# Changing a nanobody against a DUF447 family protein

The target is a DUF447 family protein from Sulfolobaceae.

Target sequence: MFEVILGTNGVKPNLSPIGVIKKGEELTSKIYRETLTYSNIMKLALCTIHVTDDPRVFYSALMKNLEFAILEGLPALSSGVYSIIRAKCEYTEGNNPATFRLIPINVQELGKRKKAFSRGHSLFIDAMVHFTRLEILPKEEVKELLEVLSYELKTCKRISPDIRDLVEDLEKRIVSKGFKLA

Starting nanobody, numbered sequentially: QVQLVESGGGLVQTGGSLRLSCAASGRTDSIYAMGWFRQAPGKEREFVSSIIVIDGRTFYANSVKGRFTISRDNAKNTVYLQMNSLKAEDTAVYYCAAVLVSDGGGDFGIPSYYWGQGTQVTVSS

In silico complex, binder last:
């Protein structure tokens, strides 16, 4: 499973964080039918896959605050990414979420400077994934997840002060949904 | 900012019917989809049915196809779930859900749902 930013159009231009599974040469993703991403792909079966490790790009995409341009009919980021893969996006199977195959057409390298691995950036991205599960998991699993979230966010603030604003914003959102952080 | 209020839950016998309602208020012009999820004790909240506001397309979980019908009254910003041929397995708290225009997808960024308070549906023999 790889985390990427998927650009779609058709109904309305959109960028969303998604998981992609690579199995040999095949790329697949599961996309919920109640999303703009789904409706976009069903109307225009093309997408941009943005390769990045920048927690600020992921968070801005999740919170719908990400700025982008339209290039050849699809959303494209000009910064914060290593590369953009233009792909066909085809429904294959499944009810909800639906499974899509992503078939690369071309790759544009953007020259984002490579940096050493950041454990704090990785912990924050993991916390973002957990945040999206809080309202759907059983209560006992939510209890465990909140303990993990609390540890990860405290660690992020300690070792990655460059994203403290993101950590604090996510903490506020967790509390506003009625959850307690330890 | 969207508020969702469910109604219509209750106790019903196997084979019976209920109609759930969900009224949306606040920033309702930003709603992309509305639908229903349910959660039984100790289980994940599971998808039941949804309707896309812009084009009226409807979706159903396999377990409820042919028994449940979702509909929407655009003038009232209200969505309904007609539940027929109810089974014991349908016992759960039913939550209304709304998705705004911006969203997530796949295993990362599950749609950012706004939830109602939930309404209990109990199916007894």
């Amino acid at each position: 499973m790889f985390e990427v930013i998927l650009g779609t159009n058709g109904v309305k231009p959109n960028l969303s964080p998604i998981g992609v599974i690579k199995k040999g040469e095949e790329l697949t993703s599961k996309i919920y039918r109640e999303t703009l991403t789904y409706s976009n792909i069903m109307k225009l079966a093309l997408c941009t896959i943005h390769v990045t490790d920048d927690p600020r790009v992921f968070y801005s995409a999740l919170m719908k605050n990400l700025e982008f341009a339209i290039l050849e009919g699809l959303p494209a980021l000009s910064s914060g990414v290593y590369s953009i893969i233009r792909a066909k996006c085809e429904y294959t199977e499944g009810n909800n979420p639906a499974t899509f195959r992503l078939i690369p057409i071309n790759v544009q390298e953007l020259g984002k400077r490579k940096k050493a691995f950041s454990r704090g950036h990785s912990l924050f991205i993991d916390a973002m994934v957990h945040f999206t599960r809080l309202e759907i998991l059983p209560k006992e699993e939510v209890k465990e997840l909140l303990e993990v979230l609390s540890y990860e966010l405290k660690t992020c603030k300690r070792i990655s002060p460059d994203i403290r604003d993101l950590v604090e914003d996510l903490e506020k959102r967790i509390v506003s949904k009625g959850f307690k952080l330890a | 900012q969207v508020q969702l209020v469910e109604s219509g839950g209750g106790l019903v016998q196997t084979g019976g019917s209920l109609r759930l309602s969900c009224a949306a208020s606040g920033r309702t012009d930003s709603i992309y989809a509305m639908g229903w999820f349910r959660q039984a004790p100790g289980k994940e909240r599971e998808f039941v049915s949804s309707i896309i506001v812009i084009d009226g397309r409807t979706f159903y979980a396999n377990s409820v196809k042919g028994r449940f019908t979702i509909s929407r009254d655009n003038a009232k910003n209200t969505v309904y779930l007609q539940m027929n041929s109810l089974k014991a397995e349908d016992t759960a708290v039913y939550y209304c859900a709304a998705v705004l225009v911006s969203d997530g997808g796949g295993d990362f960024g599950i749609p950012s749902y706004y939830w109602g308070q939930g309404t209990q549906v109990t199916v007894s023999s």

All structures and outcomes here are computed predictions, with no experiment behind them.

## Design 1: F59→G + G104→L

This pair is expected to hurt badly, and the nanobody can no longer be placed reliably. In CDR2, F59 rests against the target's R33, a contact glycine has no side chain to make. In CDR3, G104 only grazes target residues S16, T35 and K64, where leucine adds bulk. Either change could be responsible.

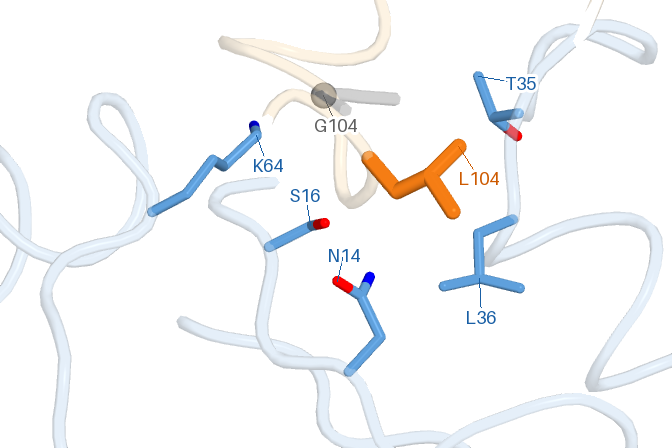
G104→L laid onto the earlier pose near target S16, T35 and K64, with the old side chain gray, the new one orange and target residues blue. Only one of the repeated predictions is pictured each time, with dashes for its possible hydrogen bonds; only those that persist from model to model count as bonds in the text.

## Design 2: F59→Y + F108→W

Both changes keep an aromatic ring, yet together they are expected to hurt severely. The binder's F108 sits among the target's E3, P17, I18, M128 and V129, a mostly nonpolar pocket that tryptophan may overfill. Tyrosine adds a hydroxyl to the ring facing target R33. No dependable complex emerges to separate the two effects.

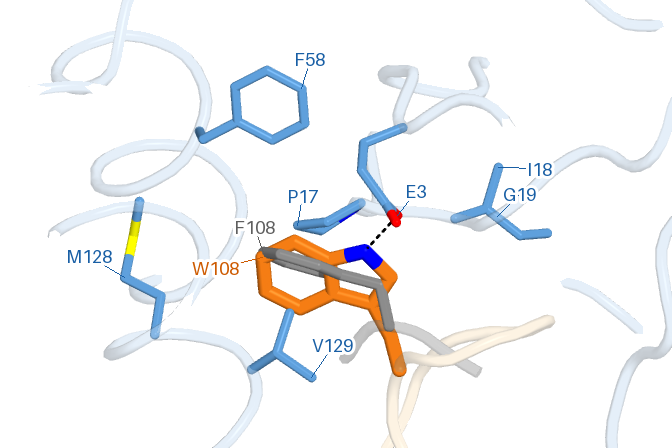
F108→W among target E3, P17, I18, F58, M128 and V129.

## Design 3: D103→F + Y113→P

The prediction is that these CDR3 changes hurt greatly, leaving the binding mode unresolved. D103 hydrogen-bonds to the target's N14, S16 and L36 backbone, which a phenylalanine side chain cannot do. Y113 has only marginal contact, but proline there could restrict the loop's shape.

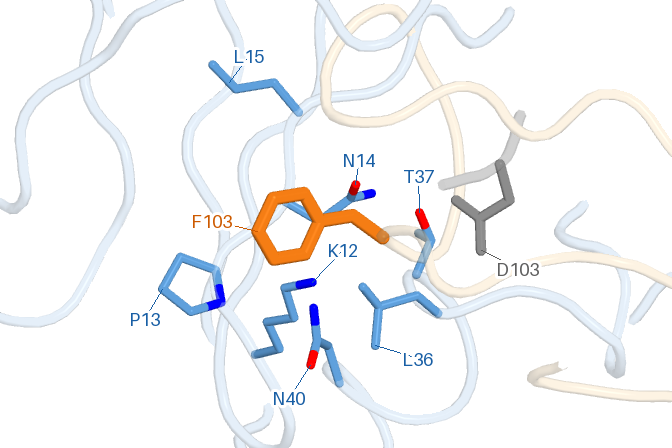
D103→F laid onto the earlier pose near target N14, L36 and T37.

## Design 4: F59→L + G104→D

Expect this combination to hurt heavily too, with no trustworthy placement. Leucine stays hydrophobic but gives up the flat face that F59 offers the target's R33. Aspartate at 104 might seem suited to the nearby target K64, but it also removes glycine's backbone freedom.

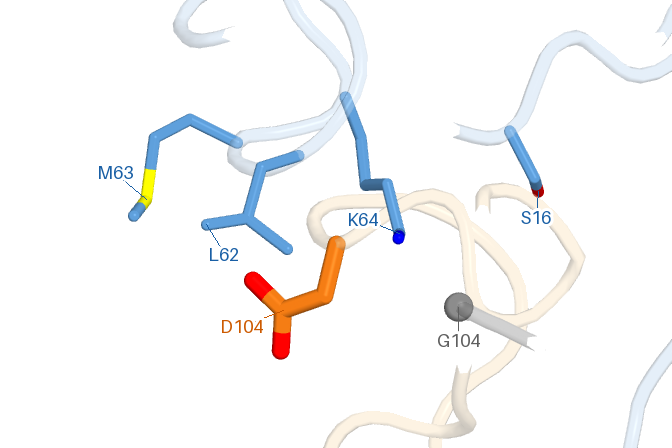
G104→D laid onto the earlier pose near target S16, L62, M63 and K64.

## Design 5: Y32→H + D107→I

These changes are expected to help, and the design becomes the running best. In CDR1, H32 keeps the tyrosine's contacts with target T35 and L36 and its hydrogen bond to S39. It loses the packing against E34 but adds a hydrogen bond to the T35 backbone.

In CDR3, D107 touches the target's M1 and bonds through its backbone to R133, whereas I107 lies against P17, L62 and T132. A hydrophobic side chain plausibly suits that surface better, though the two changes share the credit. Elsewhere, the binder's I54 reaches target V11 and G105 gains a backbone hydrogen bond to T37, while the binder's E44 leaves P138.

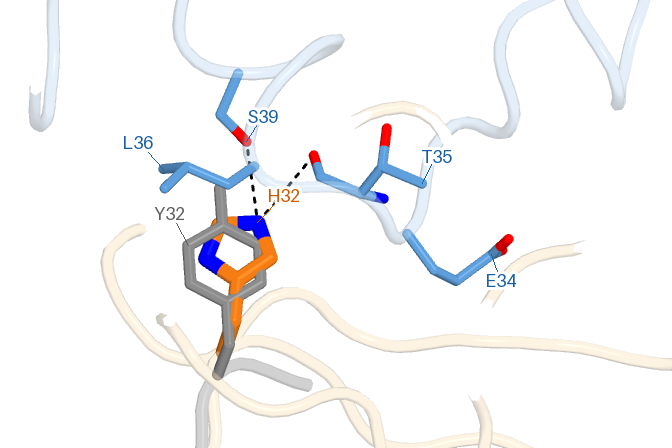
Y32→H beside target E34, T35, L36 and S39.

## Design 6: P111→S

On its own, this CDR3 change is expected to hurt a great deal. P111 nestles against the target's Y32 and T35, and with serine there is no convincing pose. Proline probably supplies both a nonpolar surface and a fixed bend in the loop, and serine offers neither.

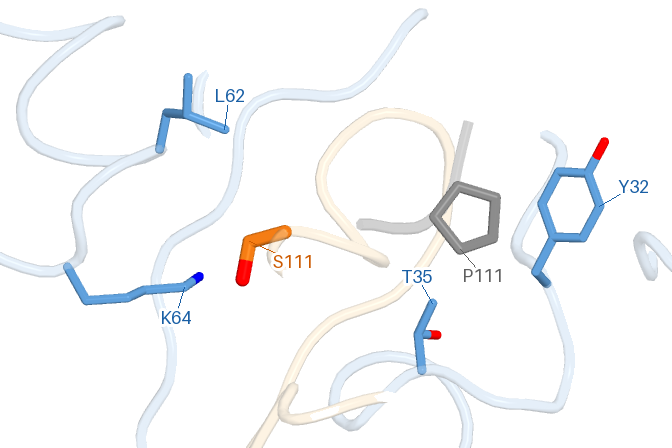
P111→S laid onto the earlier pose near target Y32, T35, L62 and K64.

## Design 7: I110→F

Phenylalanine at this CDR3 position is expected to help, and it joins H32 and I107 in the running best. Going into this design, I110 leans only on the target's R133. F110 instead contacts target Y32 and I136, and the framework's W115 also picks up I136. The larger ring seems better able to span the space between those aromatic and aliphatic side chains.

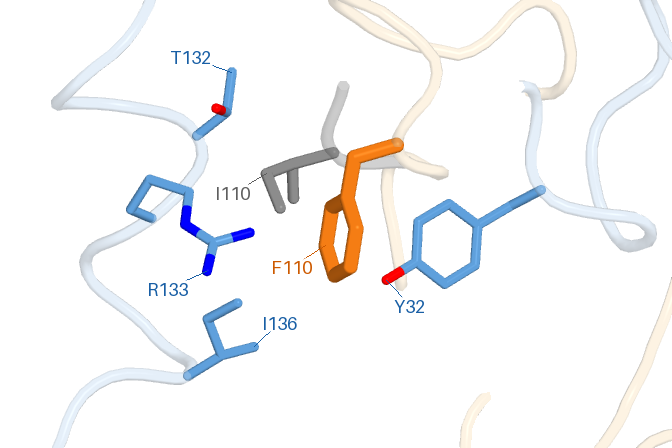
I110→F among target Y32, T132, R133 and I136.

## Design 8: F59→Y + G109→A

Small as they are, these changes are expected to hurt sharply, and the pose becomes uncertain. G109 in CDR3 makes a backbone-to-backbone hydrogen bond with the target's Y32, an approach so close that even a methyl group might interfere. F59→Y, facing target R33, also appears in design 2 and is just as much a suspect.

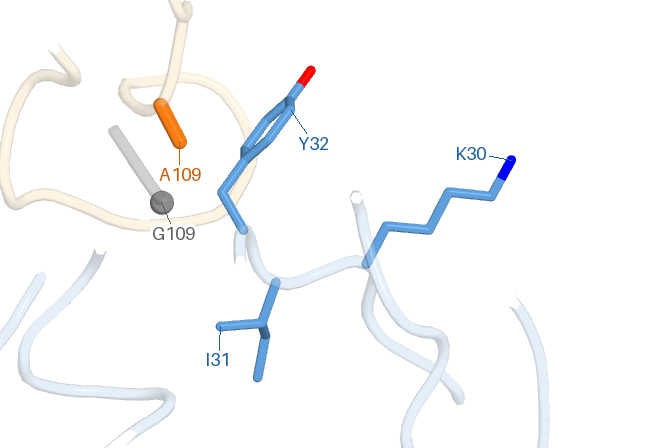
G109→A beside target K30, I31 and Y32.

## Design 9: F108→K

Lysine here is expected to hurt. In the running best, F108 contacts the target's E3, P17, I18, F58, M128 and V129, and its backbone bonds to that of P17. K108 touches just M1 and V129, with no salt bridge to E3. The binder's I107 gains contact with P17 and V129, but that apparently cannot make up for taking a ring out of a greasy pocket.

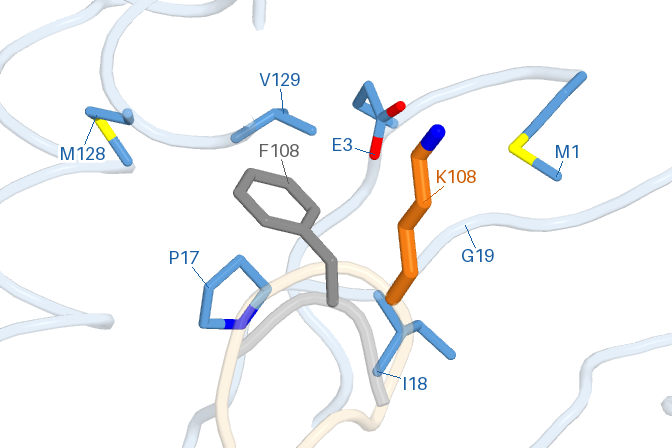
F108→K near target M1, E3, P17, M128 and V129.

## Design 10: A33→S + F110→P

This design is expected to hurt considerably and yields no credible complex. Proline removes the ring that reaches the target's Y32 and I136, and it places two prolines in a row in CDR3. Serine adds a hydroxyl where A33 of CDR1 meets target E34. Losing the ring is an appealing explanation, but it is not tested alone.

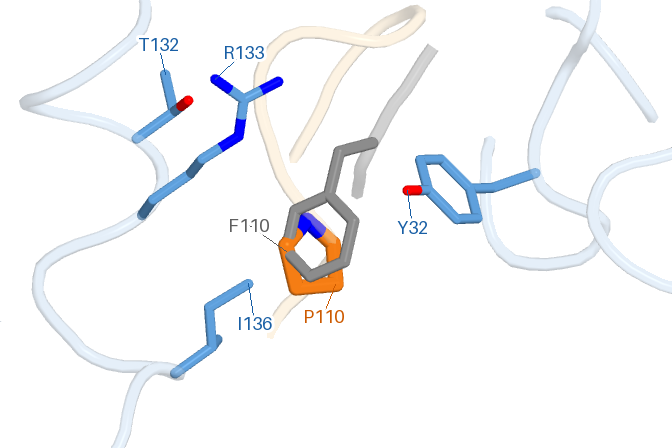
F110→P near target Y32, T132, R133 and I136.

## Design 11: G104→P + Y113→R

Together these are expected to hurt badly, with the docking left in doubt. In the running best, G104 forms a backbone-to-backbone hydrogen bond with the target's L36, and Y113 hydrogen-bonds to target E34. Proline lacks an amide hydrogen and limits backbone angles. Arginine could in principle pair with E34, but charge matching does not rescue this combination.

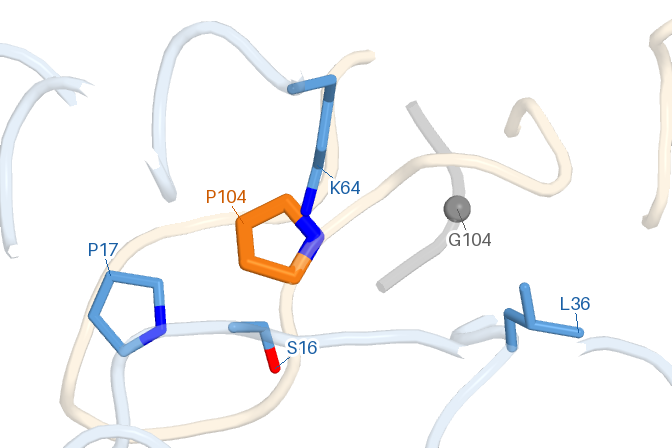
G104→P laid onto the earlier pose near target S16, P17, L36 and K64.

## Design 12: V99→L + F110→I

A large loss is predicted: this pair is expected to hurt enough that no pose holds. Restoring I110 gives up the ring against target Y32 and I136, but design 5 docks with that same isoleucine. V99→L is the only difference from that design, which points to the leucine. V99 just brushes target E34, so the trouble may be crowding at the base of CDR3.

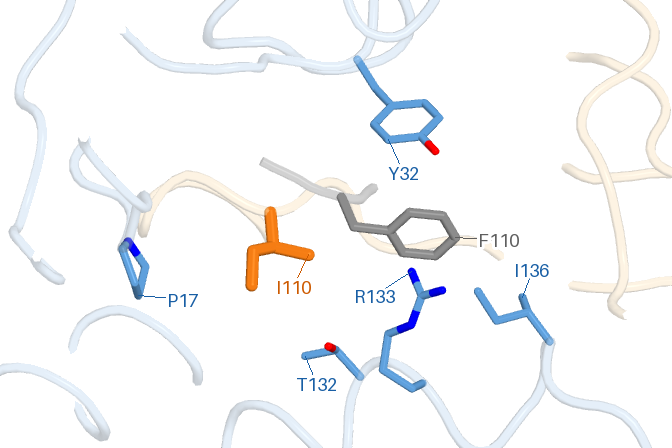
F110→I laid onto the earlier pose near target Y32, T132, R133 and I136.

## Design 13: G104→I + G106→A

Replacing both CDR3 glycines is expected to hurt, although the complex still forms in the model. I104 trades the backbone bond to target L36 for packing against it and a backbone bond to K64. A106 gains a backbone bond to target S16, which G106 only skims. Further along, the binder's G109 loses its bond to target Y32, suggesting that the local gains pull the loop out of position.

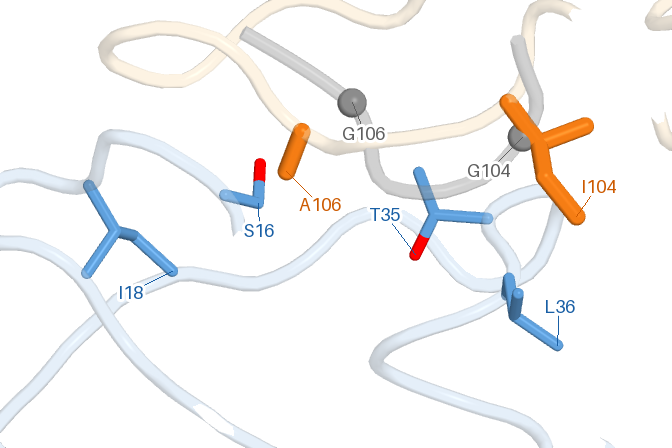
G104→I + G106→A near target S16, I18, T35 and L36.

## Design 14: I52→R + F110→P

These changes are expected to hurt severely, and no reliable arrangement is found. I52 in CDR2 lies at the edge of the target's R33, E34 and S39, so arginine would meet both a like and an opposite charge. As in design 10, proline also takes away the F110 ring. The repeat makes that change suspect without clearing the arginine.

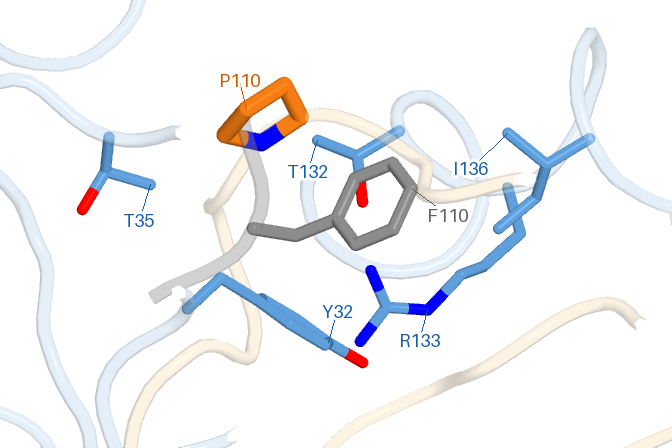
F110→P near target Y32, T35, T132, R133 and I136.

## Design 15: D103→F

Even without a second change, this is expected to hurt greatly. In the running best, D103 no longer makes its starting hydrogen bonds and has only a glancing contact with target K64, so the contacts do not explain why the pose is lost. Aspartate may help shape the loop, or an exposed ring may simply fit poorly.

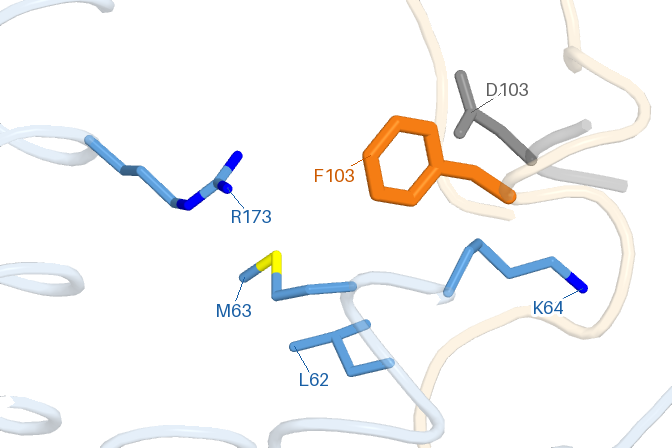
D103→F near target L62, M63, K64 and R173.

## Design 16: F59→L

Leucine alone is expected to hurt heavily, leaving no dependable pose. F59 lies against the target's R33, and an aromatic face generally suits arginine better than a branched side chain does. Both designs with tyrosine here also fare badly, though each has another change, so the preference may be for phenylalanine specifically.

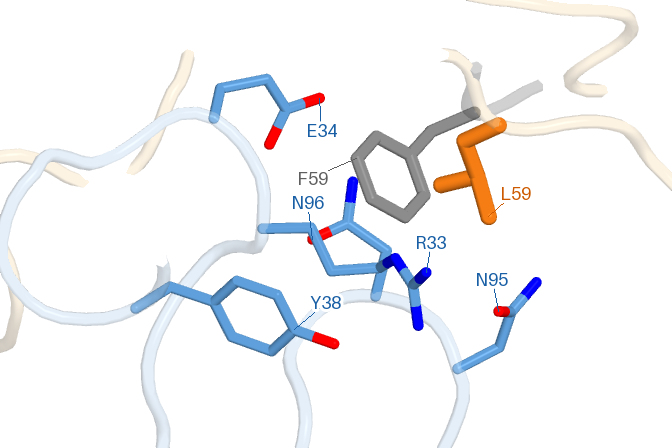
F59→L near target R33, E34, Y38, N95 and N96.

## Design 17: R57→S + G106→K

This pair is expected to help substantially and becomes the running best. At CDR2 position 57, neither arginine nor serine keeps a lasting target contact at this stage. G106 only skims target S16, P17 and T35, whereas K106 lies along L62 and hydrogen-bonds to the backbones of L62 and K64. Lysine suits this helix end, with a hydrocarbon stem for the leucine and an amine for the carbonyls.

The binder's H32 and I107 gain packing on target T35, and V99 on E34. Meanwhile I107 leaves L62 and T132, and F108 leaves I18. The contacts point to K106, but a contribution from S57 cannot be excluded.

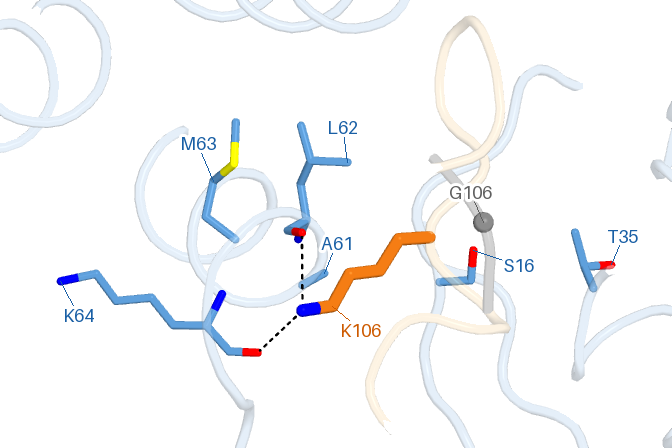
G106→K near target S16, A61, L62, M63 and K64.

## Design 18: V99→A

Trimming this valine is expected to hurt a great deal, even though A99 still touches target E34. The losses come elsewhere in CDR3: K106 loses its bond to the target's K64 backbone, I107 leaves T37, and F110 leaves T132. A new bond from framework Q39 to the target's I136 backbone does not compensate. Taken with design 12, this suggests valine is the size that supports the loop.

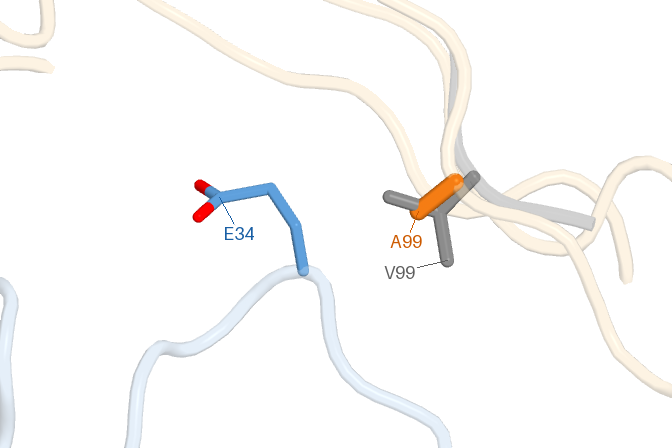
V99→A beside target E34.

## The overall best

Design 17 is the best overall, carrying Y32→H + R57→S + G106→K + D107→I + I110→F. Its modelled interface is confident and is predicted to be much better than that of the starting nanobody.

Final sequence: QVQLVESGGGLVQTGGSLRLSCAASGRTDSIHAMGWFRQAPGKEREFVSSIIVIDGSTFYANSVKGRFTISRDNAKNTVYLQMNSLKAEDTAVYYCAAVLVSDGGKIFGFPSYYWGQGTQVTVSS

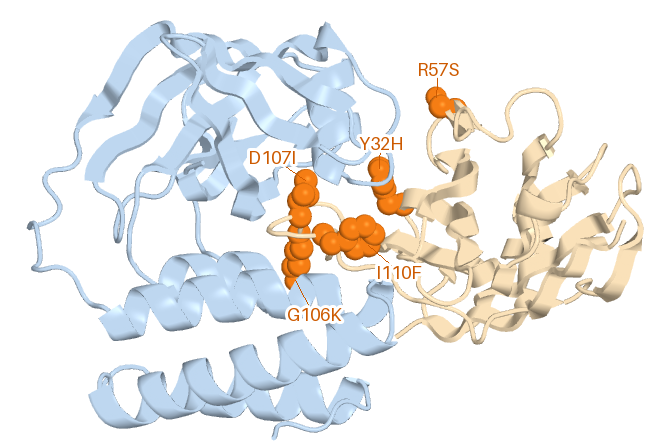
The final complex, with the target pale blue, the binder pale orange and side chains that differ from the start as orange spheres.

## What this target wants from a binder

The predictions favor a CDR3 with a hydrophobic center. F108 fills the pocket lined by the target's P17, F58, L62, I125, M128 and V129. F110 covers target Y32, T132 and I136, while I107 and P111 both meet target Y32 and T35. Next to them, a long hydrogen-bond donor, K106, reaches the backbone at target L62 and K64.

Around that center, the models favor polar partners for the target's 33–39 stretch: the binder's H32 bonds to T35 and S39, and its S50 and Y113 bond to E34. F59 supplies a ring against target R33 and Y38. The framework contributes too, with E44 forming a salt bridge to target R133, R45 and W115 meeting E135 and I136, and Y60 and N62 bonding to N95.

The clearest changes to avoid are lysine at 108, serine at 111, leucine at 59, phenylalanine at 103, and either alanine or leucine at 99. The predictions also lean toward keeping glycine at 104 and 109 and avoiding proline at 110, though that evidence comes only from paired changes. Light contact does not make a position free to change, as V99 and D103 show.